Tuning a helical minibinder against a Patescibacteria protein

The target was a homeodomain phBC6A51-type domain-containing protein from the Patescibacteria group, and the starting design was an 89-residue minibinder.

Target sequence: MKYNPDITTHIVKELVKIPNIRYVCAKIGIDHSTFYRWMSQHHTFFKLVTAALVMGRDNTTDVAEGIIIKRLQNDDYKAAIFWLTHNSSHYATSEQTRRIYMHTKHASEILSETAFSVGPGETAFEVMFDLYERSENILGIEHARKHIEKFVKFMCHGDENLEQIFYASYAEWKAEKTEYEEKEKKAFPDESP

Starting design: MPDPEELLNMNSEERIKVIKEMLENLEPEERDDFADEMVELIKKDKSLLVDTIGAILIVVDELHFEGDVEEAEEFIVLGFDILMKFKSS

This is the structural model for those sequences.
Amino acid sequence: MKYNPDITTHIVKELVKIPNIRYVCAKIGIDHSTFYRWMSQHHTFFKLVTAALVMGRDNTTDVAEGIIIKRLQNDDYKAAIFWLTHNSSHYATSEQTRRIYMHTKHASEILSETAFSVGPGETAFEVMFDLYERSENILGIEHARKHIEKFVKFMCHGDENLEQIFYASYAEWKAEKTEYEEKEKKAFPDESP
Amino acid sequence: MPDPEELLNMNSEERIKVIKEMLENLEPEERDDFADEMVELIKKDKSLLVDTIGAILIVVDELHFEGDVEEAEEFIVLGFDILMKFKSS
């Protein structure tokens, strides 16, 4: 088949619909190698095909986003995760943020495990925090940190940002526990253990 | 020594008492095997994790009160070992 303007127009129209060179070549009956030869030999063909691929990709993205948005309206958890990973700064799409997403997913799996009760009014985080707090009180902050550090690195897959989130969560938990205990003492000042 | 499987049929108060006795009778070289056995039971009933760490903390507190900080530390380490083994399995 020889290169000509009519075949170029047909290829461009099909690529705007489905931006897949192999598929369009098969549909129109053009050898895949012939298509790339035309890309290298004819600058106008190269420019029109490149523009059609960009437009086709943008149109396909719009359709995919529309599908994801419709599934979100039906409480589809997988669609929600996909949307968040591509449209939220907390789940962002850069490689550094993709590494944080992968570690956040592991922390989310740990959090999901702690979402079910391990006892009345307790979670696995509270058990971890209780053990850590007791080791601080007995051994001191620096020594206790050495004991928990291996466990925290394992849970966070060595991600220092996730490790800092763990320790910040512990500090908040301890502050809330202290505040609660002070309120309880004020409410029942005559009670002893 | 009671059959560890019986822990699954006990309430929290009973578990803590039995586990505390187990901990008090452990030789140092038996602690890793104890941790492995407890993790297998905890997989069957996750509420046992709370009772196991609770019993460990009671032993830690008693040892600390008696001034045996080094032995209290060994039981703190056992608590973290159980958490690590459970999460890694």

The binder met the target with its fourth and fifth helices. Along helix 4, K46, V50 and I53 lay against the target's F116, V118 and V127, L57 rested on D130, L131 and R134, and D61 formed a salt bridge with R134. On helix 5, E73 hydrogen-bonded to the target's H143 and H147, while I76, F80, L83 and M84 covered a largely hydrophobic surface that included M128, L131, L139, F151 and F154. Throughout, residues numbered above 100 belong to the target and the rest to the binder.

Nothing here was measured: the structures were predicted, and every effect on binding reflects a model's assessment of the interface. Each design was built from, and compared with, the best one so far, called the parent.

1. E73->S was predicted to destabilize the complex severely. The glutamate had leaned on the target's L139 and hydrogen-bonded to H143 and H147. Serine is probably too short to bridge those histidines, though with no reliable placement for this variant, its contacts could not be inspected.

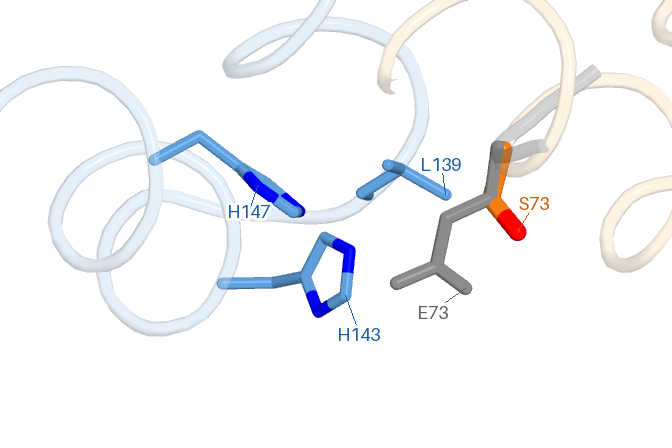
E73->S beside target L139, H143 and H147, with the old side chain in gray, the new one in orange and the target's residues in blue. These views use one predicted model apiece and draw its polar contacts as dashes; only those that persist from model to model count as bonds in the text.

2. V50->A, D61->E and S88->P together ranked lower than the parent. Alanine only grazed the target's V118 and V127, where valine had sat snugly, and proline gave up serine's contact with F154. Glutamate kept the salt bridge to R134. Thinner packing at positions 50 and 88 may have outweighed a new contact between binder F80 and target F151.

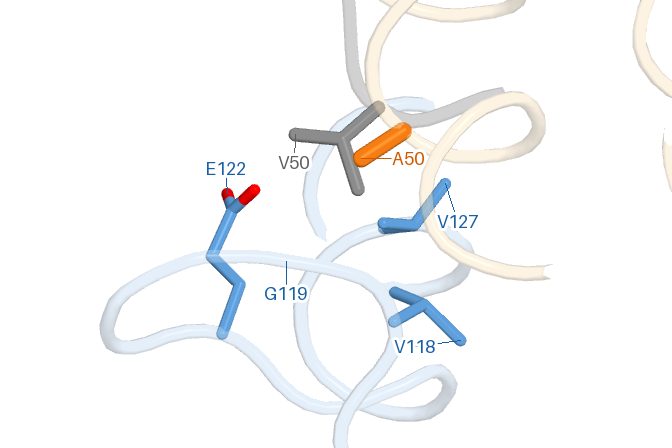
V50->A with target V118, E122 and V127.

3. The combination of D61->E, V69->M and V77->I was expected to hurt. The salt bridge survived, and the larger side chains at 69 and 77 settled against the target's I138 and H147, which the valines had only brushed. Binder V50 lost its contact with V127, but otherwise the contacts offered little explanation.

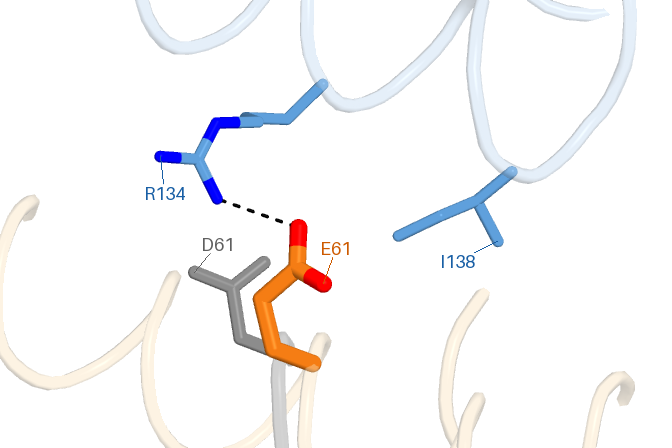
D61->E with target R134 and I138.

4. L57->M, F80->Q and F86->D were predicted to impair binding greatly, and no dependable arrangement of the complex emerged. In the parent, L57 and F80 both pressed on the target's L131, with F80 also reaching H147 and I148, while F86 skimmed E113. A polar glutamine may have suited that greasy patch poorly, and aspartate may have repelled E113, but the effects could not be separated.

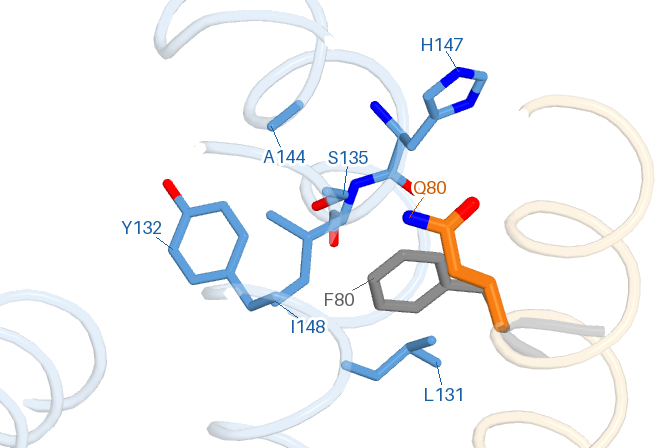
F80->Q laid onto the parent's pose, among target L131, Y132, H147 and I148.

5. K46->A was predicted to improve binding. The lysine had rested on the target's F116, whereas alanine made no lasting contact. Elsewhere, binder V77 gained H147, F80 traded I148 for F151, and K87 hydrogen-bonded to the backbone of T114. Removing a long, charged side chain at the edge may have let the helices seat better. This design became the parent.

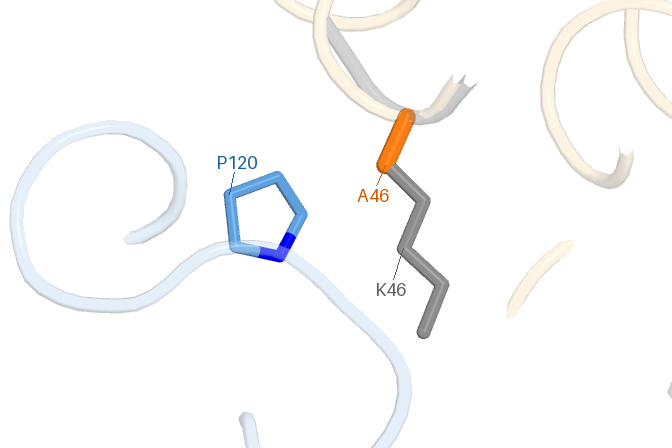
K46->A near target P120, with the old binder laid onto the new pose.

6. With V60->I, H64->F and F65->S, the design ranked lower. Little changed locally: position 60 still touched the target only lightly, 64 stayed on I138, and 65 remained out of steady contact. The cost may have come from helix 5, where V77 left the target's H147 and K87 lost its hydrogen bond to T114.

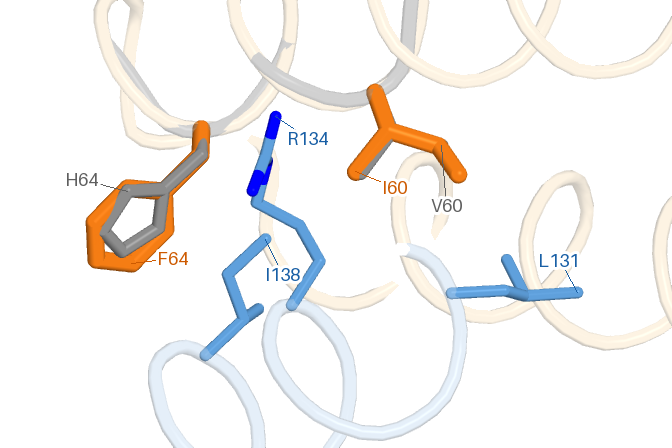
H64->F and V60->I with target L131, R134 and I138, the old binder laid onto the new pose.

7. E62->R, F65->Y and I76->M were expected to hurt badly, and the binder could not be placed with confidence. Of the original residues, only I76 had steadily engaged the target, at S135 and L139. A flexible methionine might fit there less well than a branched isoleucine, although the charge reversal at 62 or the change at 65 could also have mattered.

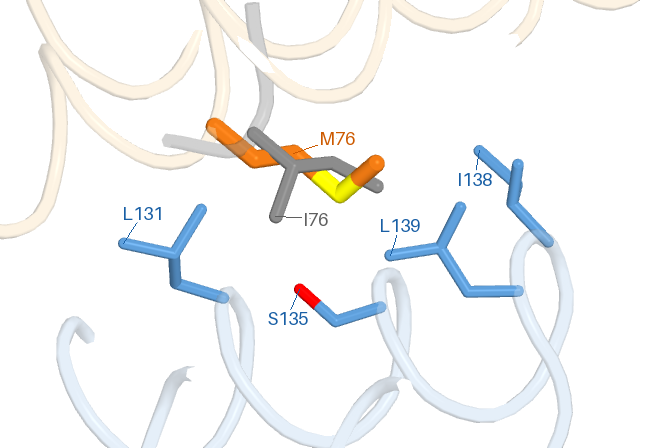
I76->M with target L131, S135, I138 and L139.

8. V60->I, V69->I and L83->F were predicted to stabilize the complex. Leucine 83 had contacted the target's M128 and F151; phenylalanine kept both and extended to F116, A124 and L131, suggesting that the ring filled this hydrophobic space more fully. I69 closed onto I138, while I60 remained a glancing contact. Binder K87 also exchanged its hydrogen bond to T114 for a salt bridge with E113. No substitution could be credited alone, and all three passed into the new parent.

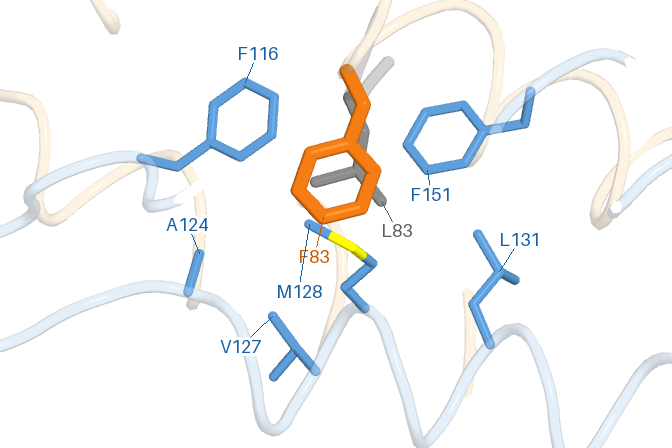
L83->F among target F116, A124, M128, L131 and F151.

9. A design carrying A46->Y, I53->L and I76->G ranked far lower, with no trustworthy pose. It restored bulk near the target's S117 and V118, reshaped the side chain on V127, and removed the one lying on S135 and L139. Glycine also tends to weaken helices, so there were several plausible causes.

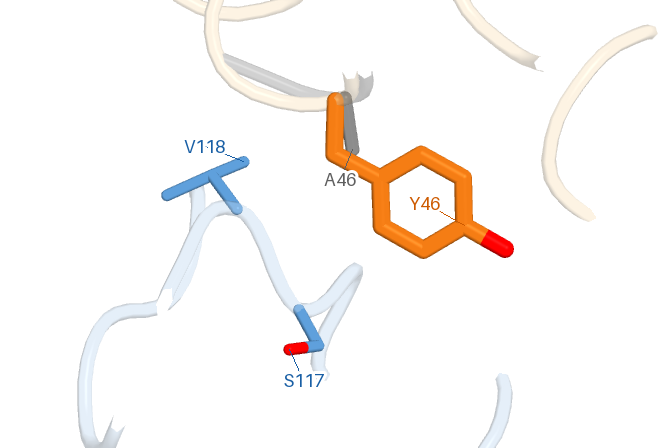
A46->Y laid onto the parent's pose, beside target S117 and V118.

10. V50->M, E73->D and M84->L were predicted to impair binding sharply. Aspartate, one carbon shorter than glutamate, held the target's L139 and H147 but let go of H143. Position 50 shifted from V118 and A124 to V127, while leucine 84 preserved the contacts with F151 and F154. The missing hydrogen bond and the rearrangement around 50 may both have contributed.

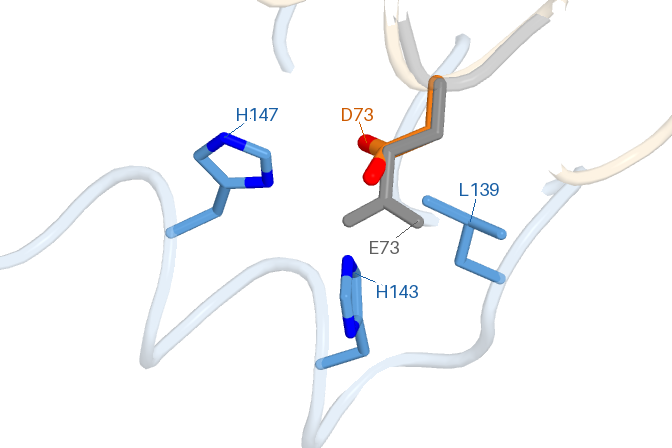
E73->D with target L139, H143 and H147, the old binder laid onto the new pose.

11. On its own, E73->M was expected to hurt greatly, and it left the binder's placement uncertain. Methionine has roughly glutamate's reach but lacks the carboxylate that bonded to the target's H143 and H147. Length alone was apparently not enough.

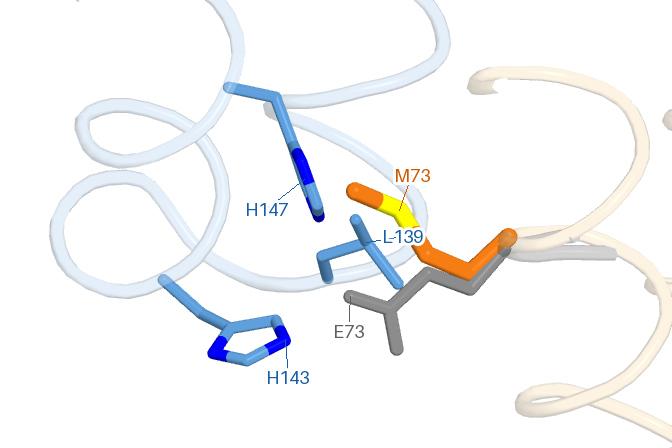
E73->M laid onto the parent's pose, beside target L139, H143 and H147.

12. D3->E, G54->R and F86->Y were expected to help. Arginine reached the target's V127, where glycine had offered nothing, and it also favors a helix more than glycine does. Position 86 moved off F116 to brush S117 and V118, and position 3 stayed clear of the interface. The arginine was a plausible but unisolated source of the gain, which came despite lost packing at binder L49 and V50. All three substitutions were carried forward.

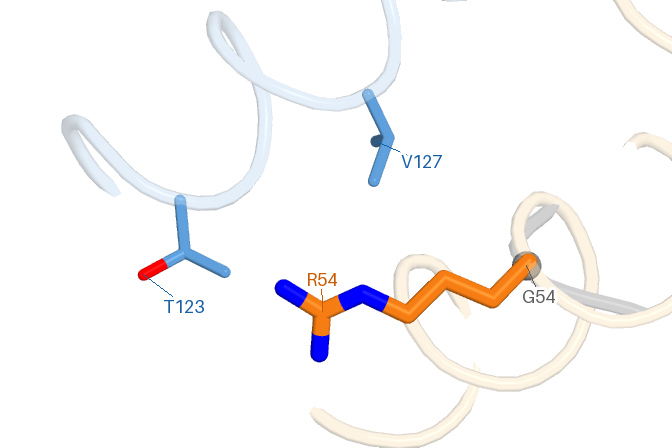
G54->R with target T123 and V127, the old binder laid onto the new pose.

13. I76->L ranked lower than the new parent. Leucine retained the target's S135 and L139 and added R134, and several other binder residues gained contacts too. However, V77 came away from the target's H147 and K87 from H157. The different branching may have nudged helix 5, a reminder that extra contacts need not mean a better fit.

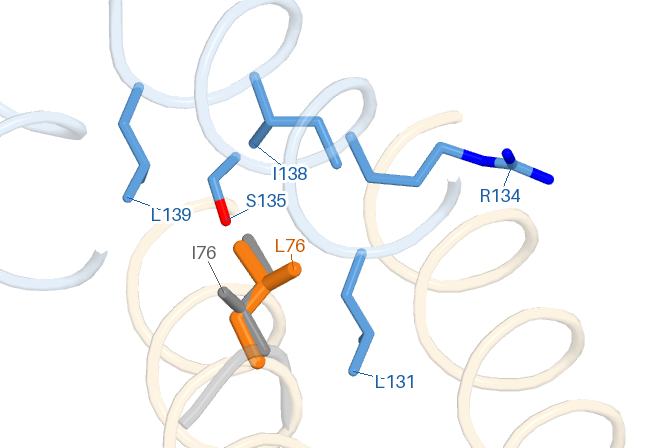
I76->L with target R134, S135 and L139.

14. L49->Q, A72->I and E73->D were predicted to destabilize the complex. Glutamine found the target's V118, isoleucine settled on I138, and this time aspartate bonded to both histidines. Apart from binder K87 losing H157, the contacts did not account for the decline.

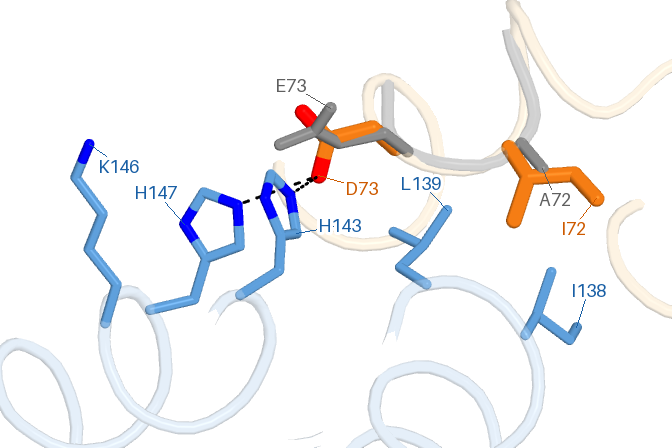
E73->D and A72->I with target I138, L139, H143 and H147.

15. Combining H64->T, E73->I and F83->N gave a design that ranked far lower and had no convincing pose. Isoleucine could not hydrogen-bond to the target's histidines, asparagine put a polar group where a ring had met M128 and F151, and threonine shortened the side chain on I138. Polar and hydrophobic contacts probably suffered together.

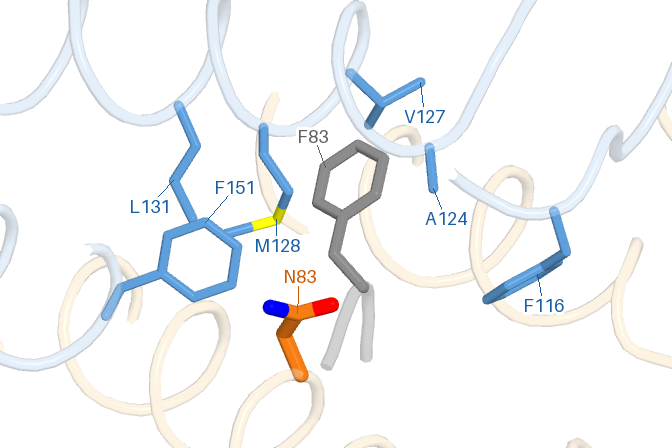
F83->N among target F116, M128, L131 and F151.

16. E73->G was predicted to impair binding. The hydrogen bonds to the target's H143 and H147 vanished, leaving a faint touch on L139. The binder still found a pose, with I53, I60 and A72 gaining contacts on L131, R134 and I138. Why glycine cost less than serine or methionine was unclear, though each came from a different parent.

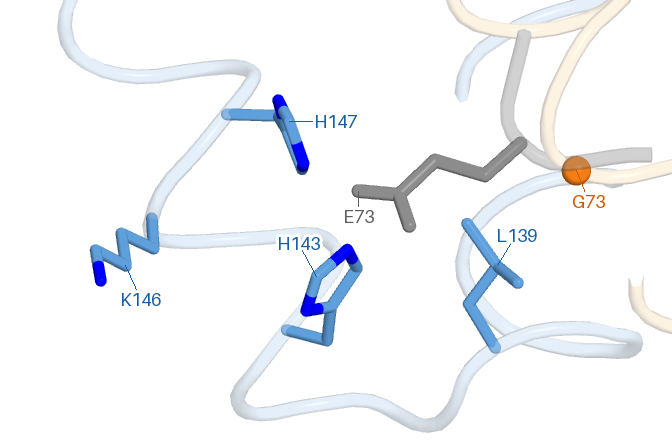
E73->G with target L139, H143 and H147.

17. D36->N, H64->A and S88->A left predicted binding essentially unchanged. Position 36 made no steady contact, 88 still only grazed the target's F154, and alanine 64 met I138 as histidine had, suggesting that the ring was dispensable. The parent was retained.

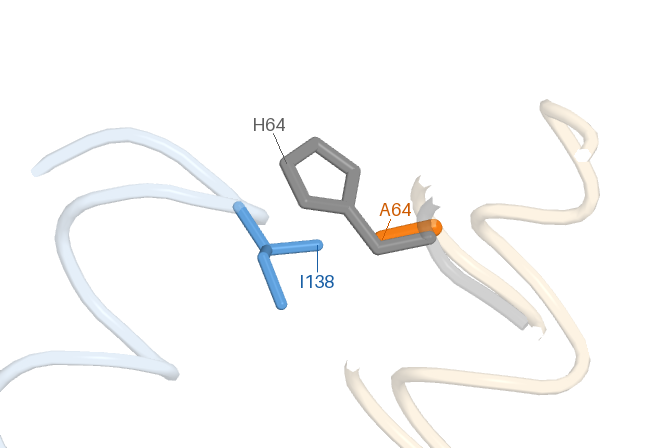
H64->A beside target I138.

18. I60->T, D61->E and V77->F were predicted to destabilize the complex strongly. Position 60 stayed peripheral, 61 kept its salt bridge to R134, and 77 remained on H147. Elsewhere, however, binder R54, E73 and K87 lost their packing against the target's V127, H143 and H157, respectively. The larger residues at 61 and 77 may have shifted how the helices sat.

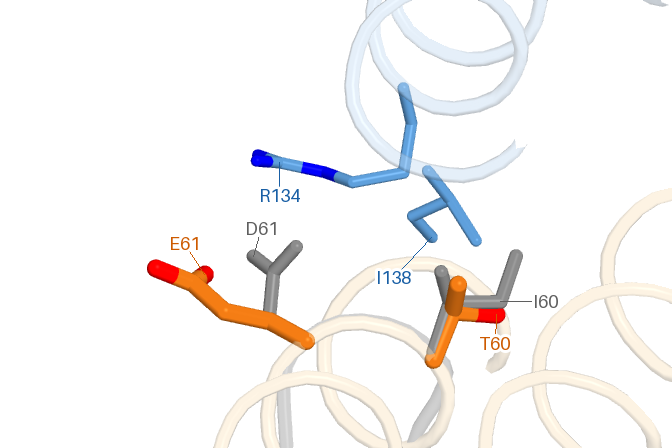
D61->E and I60->T with target R134 and I138, the old binder laid onto the new pose.

The best overall was design 12, which carried D3->E, K46->A, G54->R, V60->I, V69->I, L83->F and F86->Y. It ranked far higher than the starting design, and its interface was predicted with confidence.

Final design: MPEPEELLNMNSEERIKVIKEMLENLEPEERDDFADEMVELIKKDASLLVDTIRAILIVIDELHFEGDIEEAEEFIVLGFDIFMKYKSS

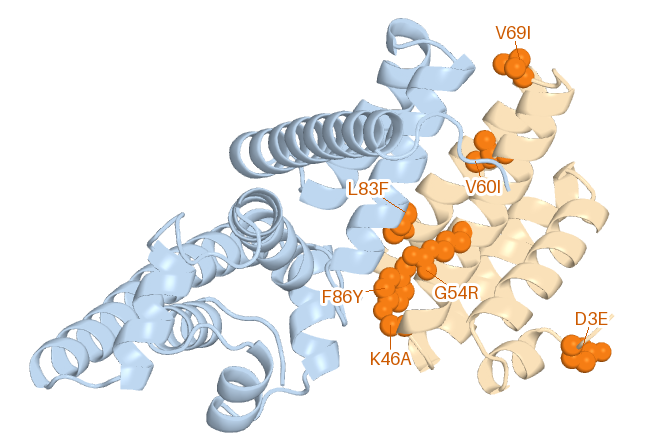
The whole final complex, with the target in pale blue, the binder in pale orange and the side chains that differ from the start as orange spheres.

Against this target, the predictions favor two helices presenting a hydrophobic face with well-placed polar contacts. On helix 4, that means I53 and the long side chain of R54 on the target's V127, with L57 on L131. On helix 5, it means I69 on I138, I76 on S135 and L139, V77 on H147, and large nonpolar residues (F80, F83 and M84) across M128, L131, F151 and F154. The clearest polar preference is for glutamate at binder position 73, facing H143 and H147. Binder D61 pairs with R134, and K87 hydrogen-bonds to H157 and the backbones of A115 and M155. At position 46, a small alanine is preferred to lysine.

The predictions argue against replacing E73 or altering I76, even to leucine. They also caution against polar residues at 80 and 83 and against lengthening D61 to glutamate, although those substitutions were only ever seen alongside others.